Designing a Minibinder Against an RNA 2',3'-Cyclic Phosphodiesterase

The target is an RNA 2',3'-cyclic phosphodiesterase from Bacillaceae, and the binder is a minibinder of 67 residues.

Target sequence: MTKTHFFYALTLPDETKGFLKQTSERIKSEFAFKKWLHQDDYHITLAFLGDAPEEMRQKSLEFVNDALTEASRIDLQLDNIGIFGNVETPRILWAGMKPSEQLNNLRKKIYVACEEACFTLDKKPFKPHITLARKFTENAFQLHRMQELADISNRAHRFQGAAVTLYQTHLGQAPSYQPIATFSLKKRV

Starting binder sequence: QEFEFEKADDDDSVVFLKANNLSADEKKEVKRQARKVLGVSEDDDASLRIFENDGEASVYLIPDADQ

Predicted starting complex, target first:
Amino acid sequence: MTKTHFFYALTLPDETKGFLKQTSERIKSEFAFKKWLHQDDYHITLAFLGDAPEEMRQKSLEFVNDALTEASRIDLQLDNIGIFGNVETPRILWAGMKPSEQLNNLRKKIYVACEEACFTLDKKPFKPHITLARKFTENAFQLHRMQELADISNRAHRFQGAAVTLYQTHLGQAPSYQPIATFSLKKRV
Amino acid sequence: QEFEFEKADDDDSVVFLKANNLSADEKKEVKRQARKVLGVSEDDDASLRIFENDGEASVYLIPDADQ
Repeated sequence: MTKTHFFYALTLPDETKGFLKQTSERIKSEFAFKKWLHQDDYHITLAFLGDAPEEMRQKSLEFVNDALTEASRIDLQLDNIGIFGNVETPRILWAGMKPSEQLNNLRKKIYVACEEACFTLDKKPFKPHITLARKFTENAFQLHRMQELADISNRAHRFQGAAVTLYQTHLGQAPSYQPIATFSLKKRV
Repeated sequence: QEFEFEKADDDDSVVFLKANNLSADEKKEVKRQARKVLGVSEDDDASLRIFENDGEASVYLIPDADQ
């Protein structure tokens, strides 16, 4: 009885993972979070499936494959640092990106494919982000200072989203996420 | 009613419990107790989702559903 879960995500290039690791190290110098993600675990979640029974999971692979047959690579740019949760004690620290309709459309394809495989997904609006850390452990979080320290917008890091991957989580490991299946996106002509 | 949760090592995004066919009221209480075990403050509007699989339930703190 293995406790695990699965999700589809846009895979990040190694250069972008390295950039985010360096950004995280600058933030870590002044801010304490309980868990900092391993750089190999950085990703943009498109659909969270939970424990994903095998038959439903296999159907999602079929439907995702069909939905992505003609899908093109996406140009993205990191833009900011943000948080989810309580403003004094954030639960999630994340890196964001400039708005992208291409990313929104890609997420919609994955979302619909997973619903066709009978998954019930979260109904909240898509807020694309890359989680860097979880659970701020101090008492008074200062977002403005964190944004100054991270300096993401001035660095203007651009990258290409070139693959969608189904990940399996191995709880208690770092890196935690194992690629199960990868769907390469087409180069734009 | 107090539920017994099994927490993943240093992962604060999921807890597990033995459960069979949770009622709507039980699901609300499971979420309330799981928030405490996951360390989610009362002012946090985090989304929790329950997935049931034959005698077990997983309670996830959904990463991309916050705010």

The structures described here, and the verdicts on binding, were computed rather than measured; no affinity was determined in the laboratory.

The site on the target is rich in positive charge. K3, K34, K124, K127, R91, R134 and K135 are spread around it, with the acidic residues D51 and D122 among them. Between the charges lie greasy surfaces: F48, L49 and G50 in one patch, F84 in another, and L171 at an edge. In the starting model, the binder's F51 sat on the F48 patch beside Y60 and I62. Its acidic residues E6 and E56 paired with K3, D12 with K34, and D44 with R91. Its R49 reached the target's T120 and L121, while its D64 lay near the target's D122, a pairing of like charges.

Each step below changed the working design, meaning the best design found up to that point.

Step 1. The mutation was D64W, in a loop of the binder. Per the model, binding moved neither up nor down to any real extent, so the working design stayed as it was. D64 had sat near the target's D122, where two negative charges should repel. W64 removed that clash and lay against K124 instead, but the binder's Y60 lost its hydrogen bond to the backbone of T4. The gain and the loss may have offset each other.

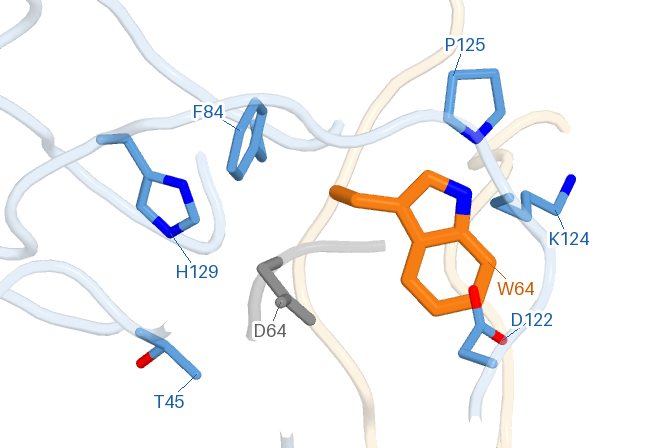
D64W, with the old side chain in gray, the new one in orange, and target residues T45, F84, D122, K124, P125 and H129 in blue. Throughout, dashed lines are the polar contacts of just the one model drawn; the discussion ignores those that don't recur across predictions.

Step 2. The mutation was Y60F, on a strand of the binder. Its predicted effect on binding was essentially null, and Y60 was kept. The tyrosine had bonded to the backbone of T4 and rested on H5 and F48. Phenylalanine has no hydroxyl, so the hydrogen bond disappeared, but the ring still covered H5 and F48. The aromatic contact probably matters more here than that one polar contact.

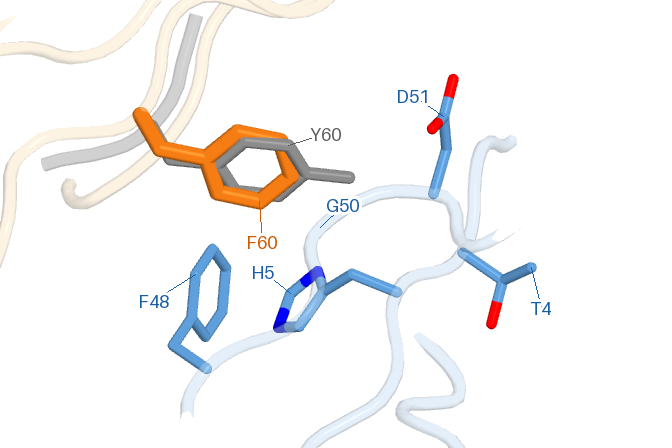
Y60F, shown with target residues T4, H5, F48, G50 and D51.

Step 3. Three mutations were made together, R49H+Y60W+Q67W. What they produced, as modelled, was practically unaltered binding, and none was carried forward. H49 gave up R49's hydrogen bond to the T120 backbone and its contact with L121, and met D122 instead. W60 kept H5 and F48 and also touched T4. W67 stayed on F84 but lost Q67's hydrogen bond to the I83 backbone. Elsewhere, the binder's E56 lost its salt bridge with K3. With so many changes at once, no single contact can be given a value.

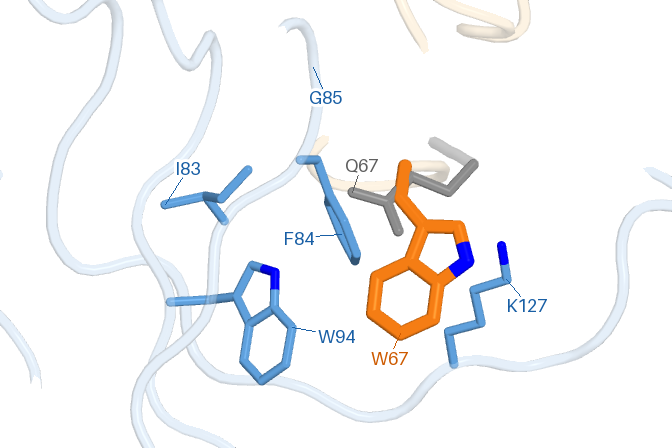
Q67W, shown with target residues I83, F84, G85, W94 and K127.

Step 4. The mutation was P63D, in the loop that follows the binder's last strand. With it, the binder was predicted to bind the target more tightly, and D63 became part of the working design. P63 had made only slight contact with F84, H129 and R134. D63 formed a hydrogen bond to T131 and a salt bridge with R134. An acidic side chain facing an arginine is a natural match, and since this mutation was made alone, the predicted gain belongs to it.

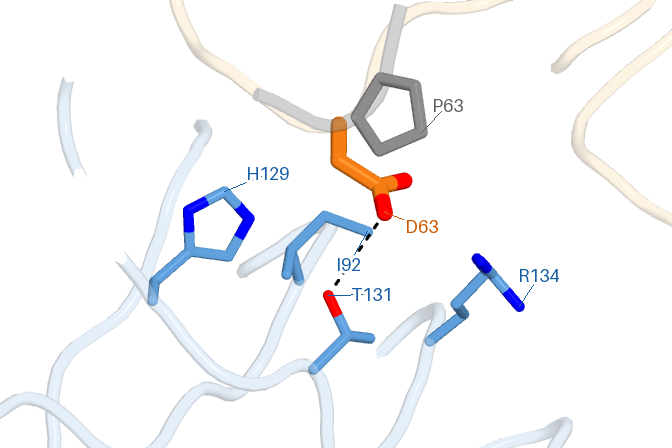
P63D, shown with target residues I92, H129, T131 and R134.

Step 5. The mutations were S41L+Y60Q. The predicted verdict for binding was a large impairment, and both were dropped. In the working design S41 only grazed N86, whereas Y60 bonded to H5 and D51 and covered H5 and F48. The model gave the double mutant no dependable placement, so its new contacts cannot be read. Q60 has no aromatic ring to lay on F48, which may be part of the reason, but L41 was never tested apart from it.

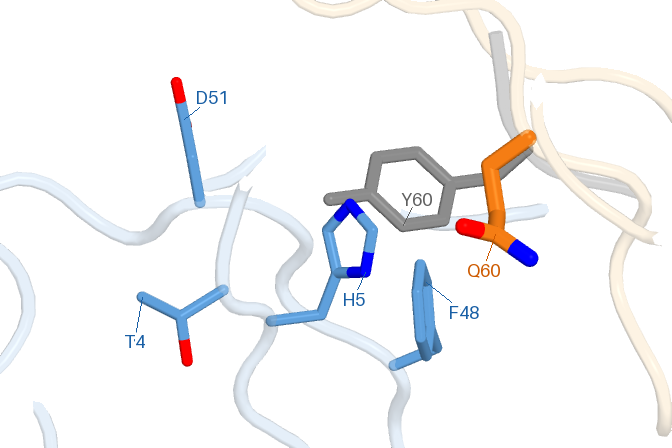
Y60Q, shown with target residues T4, H5, F48 and D51.

Step 6. The mutation was D64W again, this time beside D63 rather than P63. When it was introduced into the working design, predicted binding declined sharply, and D64 was retained. D64 had made only light contact with F84 and K124, so little was there to lose. The tryptophan variant had no reliable modelled position. The same mutation had been neutral in step 1, so the change of background matters; perhaps so bulky a neighbor interferes with D63, though the contacts do not show it.

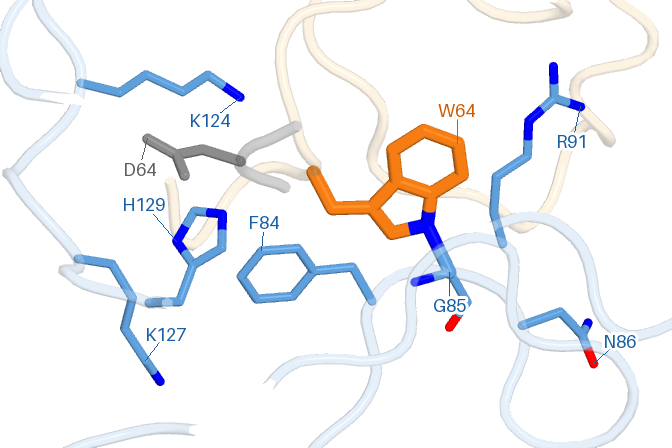
D64W in the design carrying D63, shown with target residues F84, G85, N86, R91, K124, K127 and H129.

Step 7. The mutations were F51K+A65E. Per the model, binding moved far downward, and the working design was left unchanged. F51 had covered F48, L49, G50 and D51, while A65 had rested on F84. Both replacements put a charged side chain where a nonpolar one had met a largely greasy surface, a plausible reason for the loss. The variant could not be placed with any certainty, and the two effects cannot be separated.

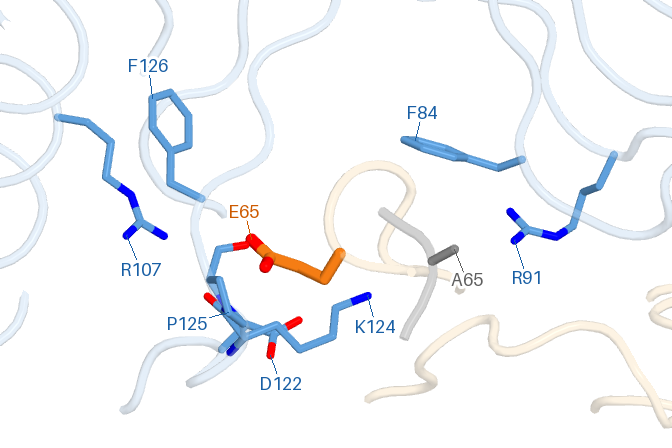
A65E, with the variant laid onto the earlier design's pose, shown with target residues F84, R91, R107, D122, K124, P125 and F126.

Step 8. The mutations were F51L+D64S. Their combined effect on binding was predicted to be unfavorable, and neither was kept. L51 still touched G50 but lost F48, L49 and D51, as a smaller side chain without a ring might. S64 made the same kind of faint contact as D64 had, now with F84 and H129. The binder's F16 also came away from L171. The shrunken contact at position 51 is the clearest visible loss, though the pair was tested only together.

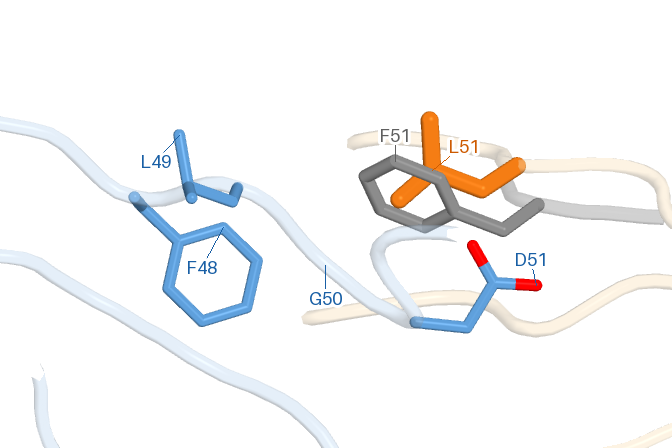
F51L, shown with target residues F48, L49, G50 and D51.

Step 9. The mutation was E56P, on a strand of the binder. What it produced, by prediction, was nearly unaltered binding, and E56 stayed. The salt bridge between E56 and K3 was gone, but the backbone of P56 formed a hydrogen bond to K3. Nearby, the binder's N53 gained hydrogen bonds to D51 and settled against it. These new contacts may have made up for the lost charge pair.

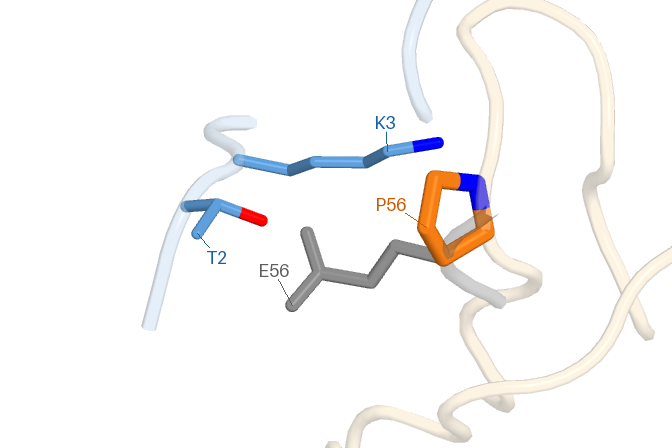
E56P, shown with target residues T2 and K3.

Step 10. The mutation was D64E. With it, the binder was expected to bind about as tightly as the working design, which was not changed. The negative charge was preserved, and the contact remained slight, shifting from F84 and K124 to F84 and H129. The backbone of the binder's L38 lost a hydrogen bond to K135. So conservative a swap at a lightly engaged position would be expected to change little.

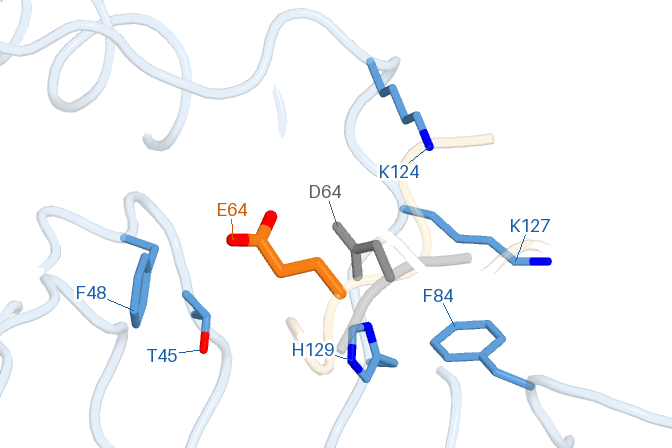
D64E, shown with target residues T45, F48, F84, K124, K127 and H129.

Step 11. The mutations were D43Q+D64V. The predicted verdict for binding was an impairment, and both were set aside. D43 had held a hydrogen bond to N86, and Q43 found no lasting partner. V64 covered F84, K127 and H129 more fully than D64 had, and the binder's S47 gained a hydrogen bond to D122. The L38 backbone again lost K135, as it had in the neutral step 10. The loss at position 43 may have outweighed the gains, but the pair was not separated.

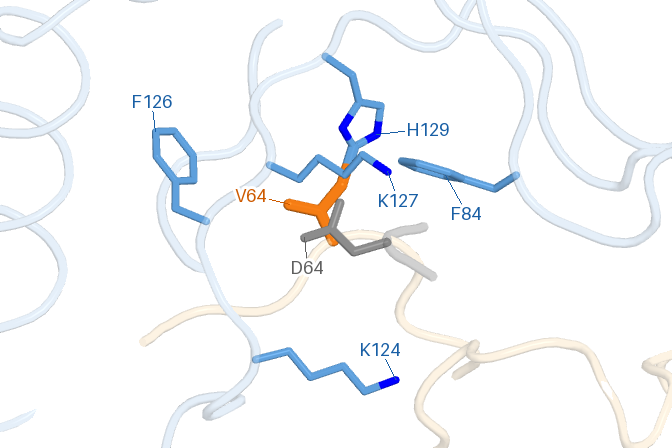
D64V, shown with target residues F84, K124, F126, K127 and H129.

Step 12. The mutation was D12S, in a loop near the binder's start. When it was introduced, predicted binding held roughly steady, and D12 remained. D12 had paired with K34 and also lain against K135; S12 held on to neither. The neighboring D11 left L171 and moved onto K34, which may have covered part of the loss. This salt bridge, at least, appears dispensable in the model.

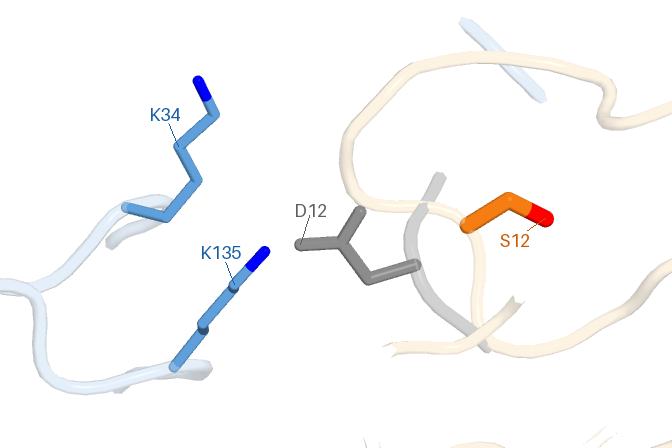
D12S, shown with target residues K34 and K135.

Step 13. The mutations were E6V+F51W. Per the model, binding moved neither up nor down appreciably, and the working design was kept. V6 lost the salt bridge between E6 and K3. W51 stayed on F48, G50 and D51 while giving up L49, and the binder's D11 lost L171. Tryptophan is, like phenylalanine, large and aromatic, which may be why the central contact survived.

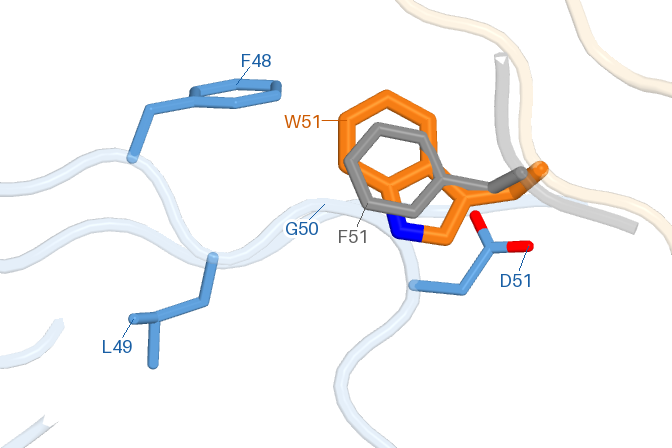
F51W, shown with target residues F48, L49, G50 and D51.

Step 14. The mutations were S13E+S41P+N53R. Their combined effect on binding was predicted to be favorable, and all three entered the working design. S13 had touched nothing steadily, whereas E13 formed a salt bridge with R134. N53 had only grazed D51, whereas R53 paired with it and also lay against P53 of the target. P41 lost even the faint contact S41 had made with N86. Two new pairs of opposite charge are a likely source of the gain, but the three mutations share the credit.

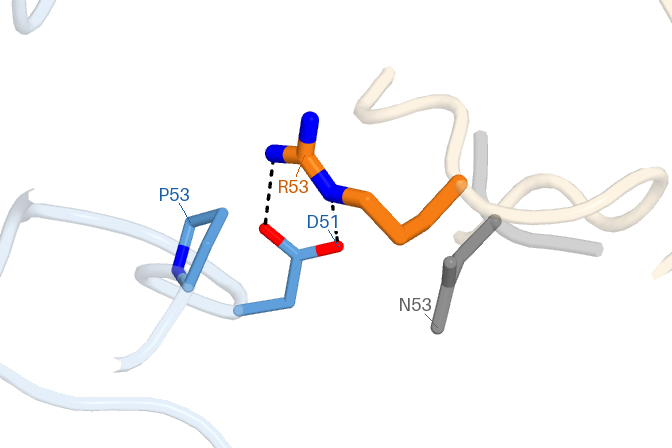
N53R, shown with target residues D51 and P53.

Step 15. The mutations were F51N+R53V. What they produced, as computed, was far weaker binding, and neither was retained. F51 had covered F48, L49 and G50, and R53 had paired with D51. The new side chains reverse both characters, placing a polar one on the greasy patch and a nonpolar one beside an acid. That mismatch may explain the fall, although the variant had no trustworthy modelled position and the two changes were not tested apart.

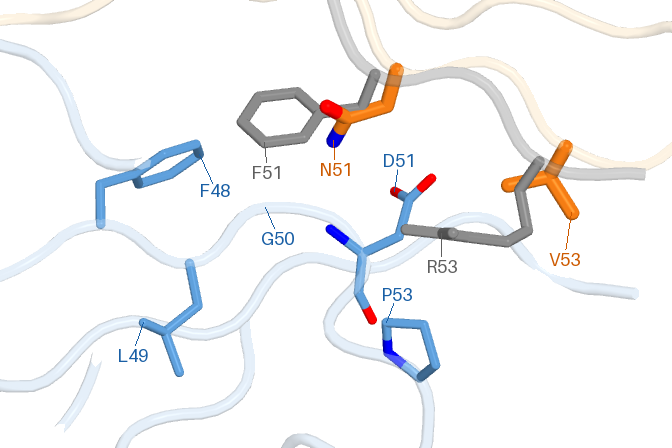
F51N and R53V, shown with target residues F48, L49, G50, D51 and P53.

Step 16. The mutations were D63Q+Q67D. With them, the binder was predicted to bind less tightly, and D63 and Q67 were restored. Q63 carries no charge, so the salt bridge with R134 was lost, along with the bond to T131. It met F84 and I92 and bonded to R91 instead. D67 left K127 for a loose brush with K124 and P125, and the binder's A46 and I62 lost R91 and F48. The missing charge at position 63 probably contributed.

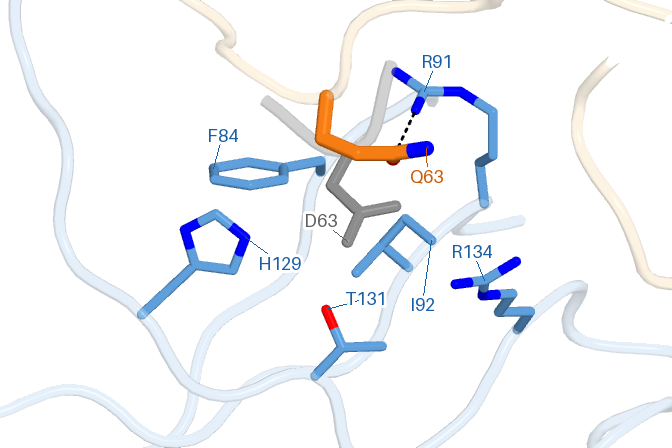
D63Q, shown with target residues F84, R91, I92, H129, T131 and R134.

Step 17. The mutations were A8P+S47N. The predicted verdict for binding was a large improvement, and both joined the working design. P8 rested on L171 just as A8 had. N47 exchanged S47's hydrogen bond to K124 for one to D122. Around them, the binder's D45 gained a salt bridge with R91, D44 came to lie against R91, and R49 met D122. These added polar and charged contacts fit the gain, but the share due to each mutation is unknown.

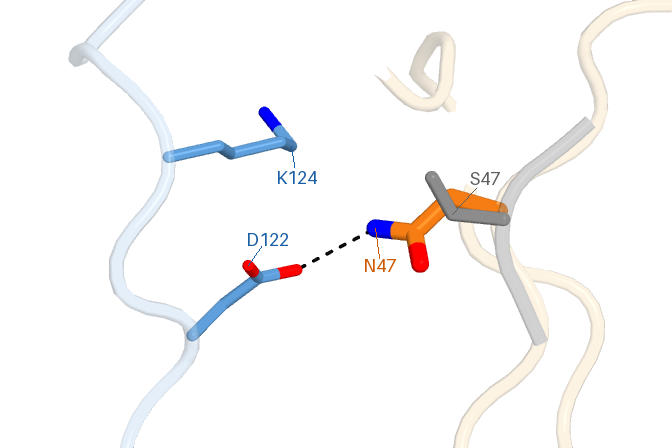
S47N, shown with target residues D122 and K124.

Step 18. The mutations were L38W+D44Y+A46W. When they were introduced, predicted binding declined steeply, and the working design was not altered. Y44 and W46 spread over F84 and G85, and W38 lay against R91. In exchange, D44's salt bridge with R91 was lost, D45 turned from R91 to K124, and D63's backbone lost its hydrogen bond to H129. Aromatic coverage evidently did not make up for the losses in this model, but the three changes cannot be told apart.

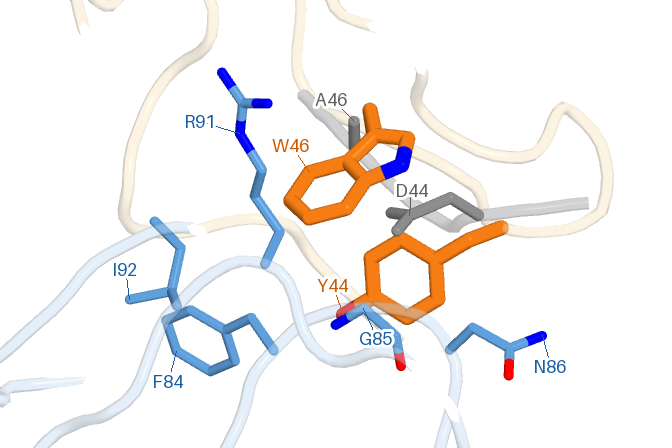
D44Y and A46W, shown with target residues F84, G85, N86, R91 and I92.

The best design overall was therefore the one reached at step 17. It differs from the start by A8P, S13E, S41P, S47N, N53R and P63D, and its predicted binding is far stronger than the starting design's.

Final binder sequence: QEFEFEKPDDDDEVVFLKANNLSADEKKEVKRQARKVLGVPEDDDANLRIFERDGEASVYLIDDADQ

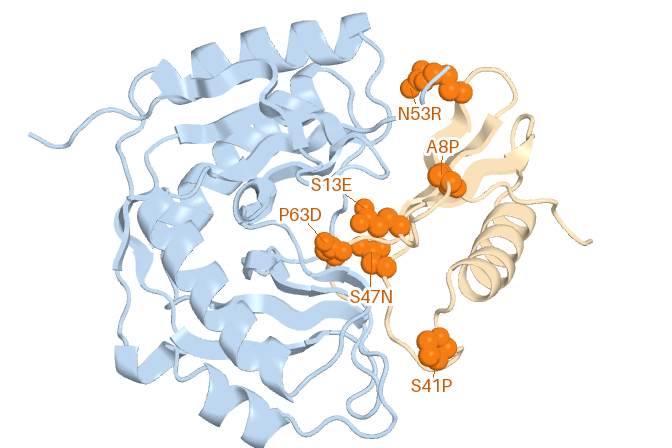
The whole final complex, with the target in pale blue, the binder in pale orange, and the side chains that differ from the start as orange spheres.

What this target wants from a binder, as far as the predictions go, is a greasy aromatic center surrounded by well-placed acids. At position 51, facing F48, L49 and G50, they favor a large aromatic: tryptophan was tolerated, while leucine, lysine and asparagine all appeared in weaker designs, always with a second mutation. Position 60, over H5 and F48, also favors an aromatic ring. Phenylalanine and tryptophan held steady there, and glutamine came with a large loss, though alongside another change.

Position 63 has the clearest lesson. Aspartate, facing T131 and R134, improved the prediction on its own, and uncharged glutamine was part of a weaker pair. Glutamate at 13, also facing R134, and arginine at 53, facing D51, came with a shared gain, as did proline at 8 and asparagine at 47. Aspartates at 43 and 44 look worth keeping for N86 and R91, with less certainty.

Not every charge pair counted equally. The acids at 6, 12 and 56 could be replaced with little predicted cost, the first of them only in a combined test. Position 64 accepted glutamate, but tryptophan there was harmful once D63 was present. The predictions therefore advise against polar or charged side chains on the F48 patch, against giving up the acid that faces R134, and against adding bulky aromatics around R91 at the expense of its acidic partners.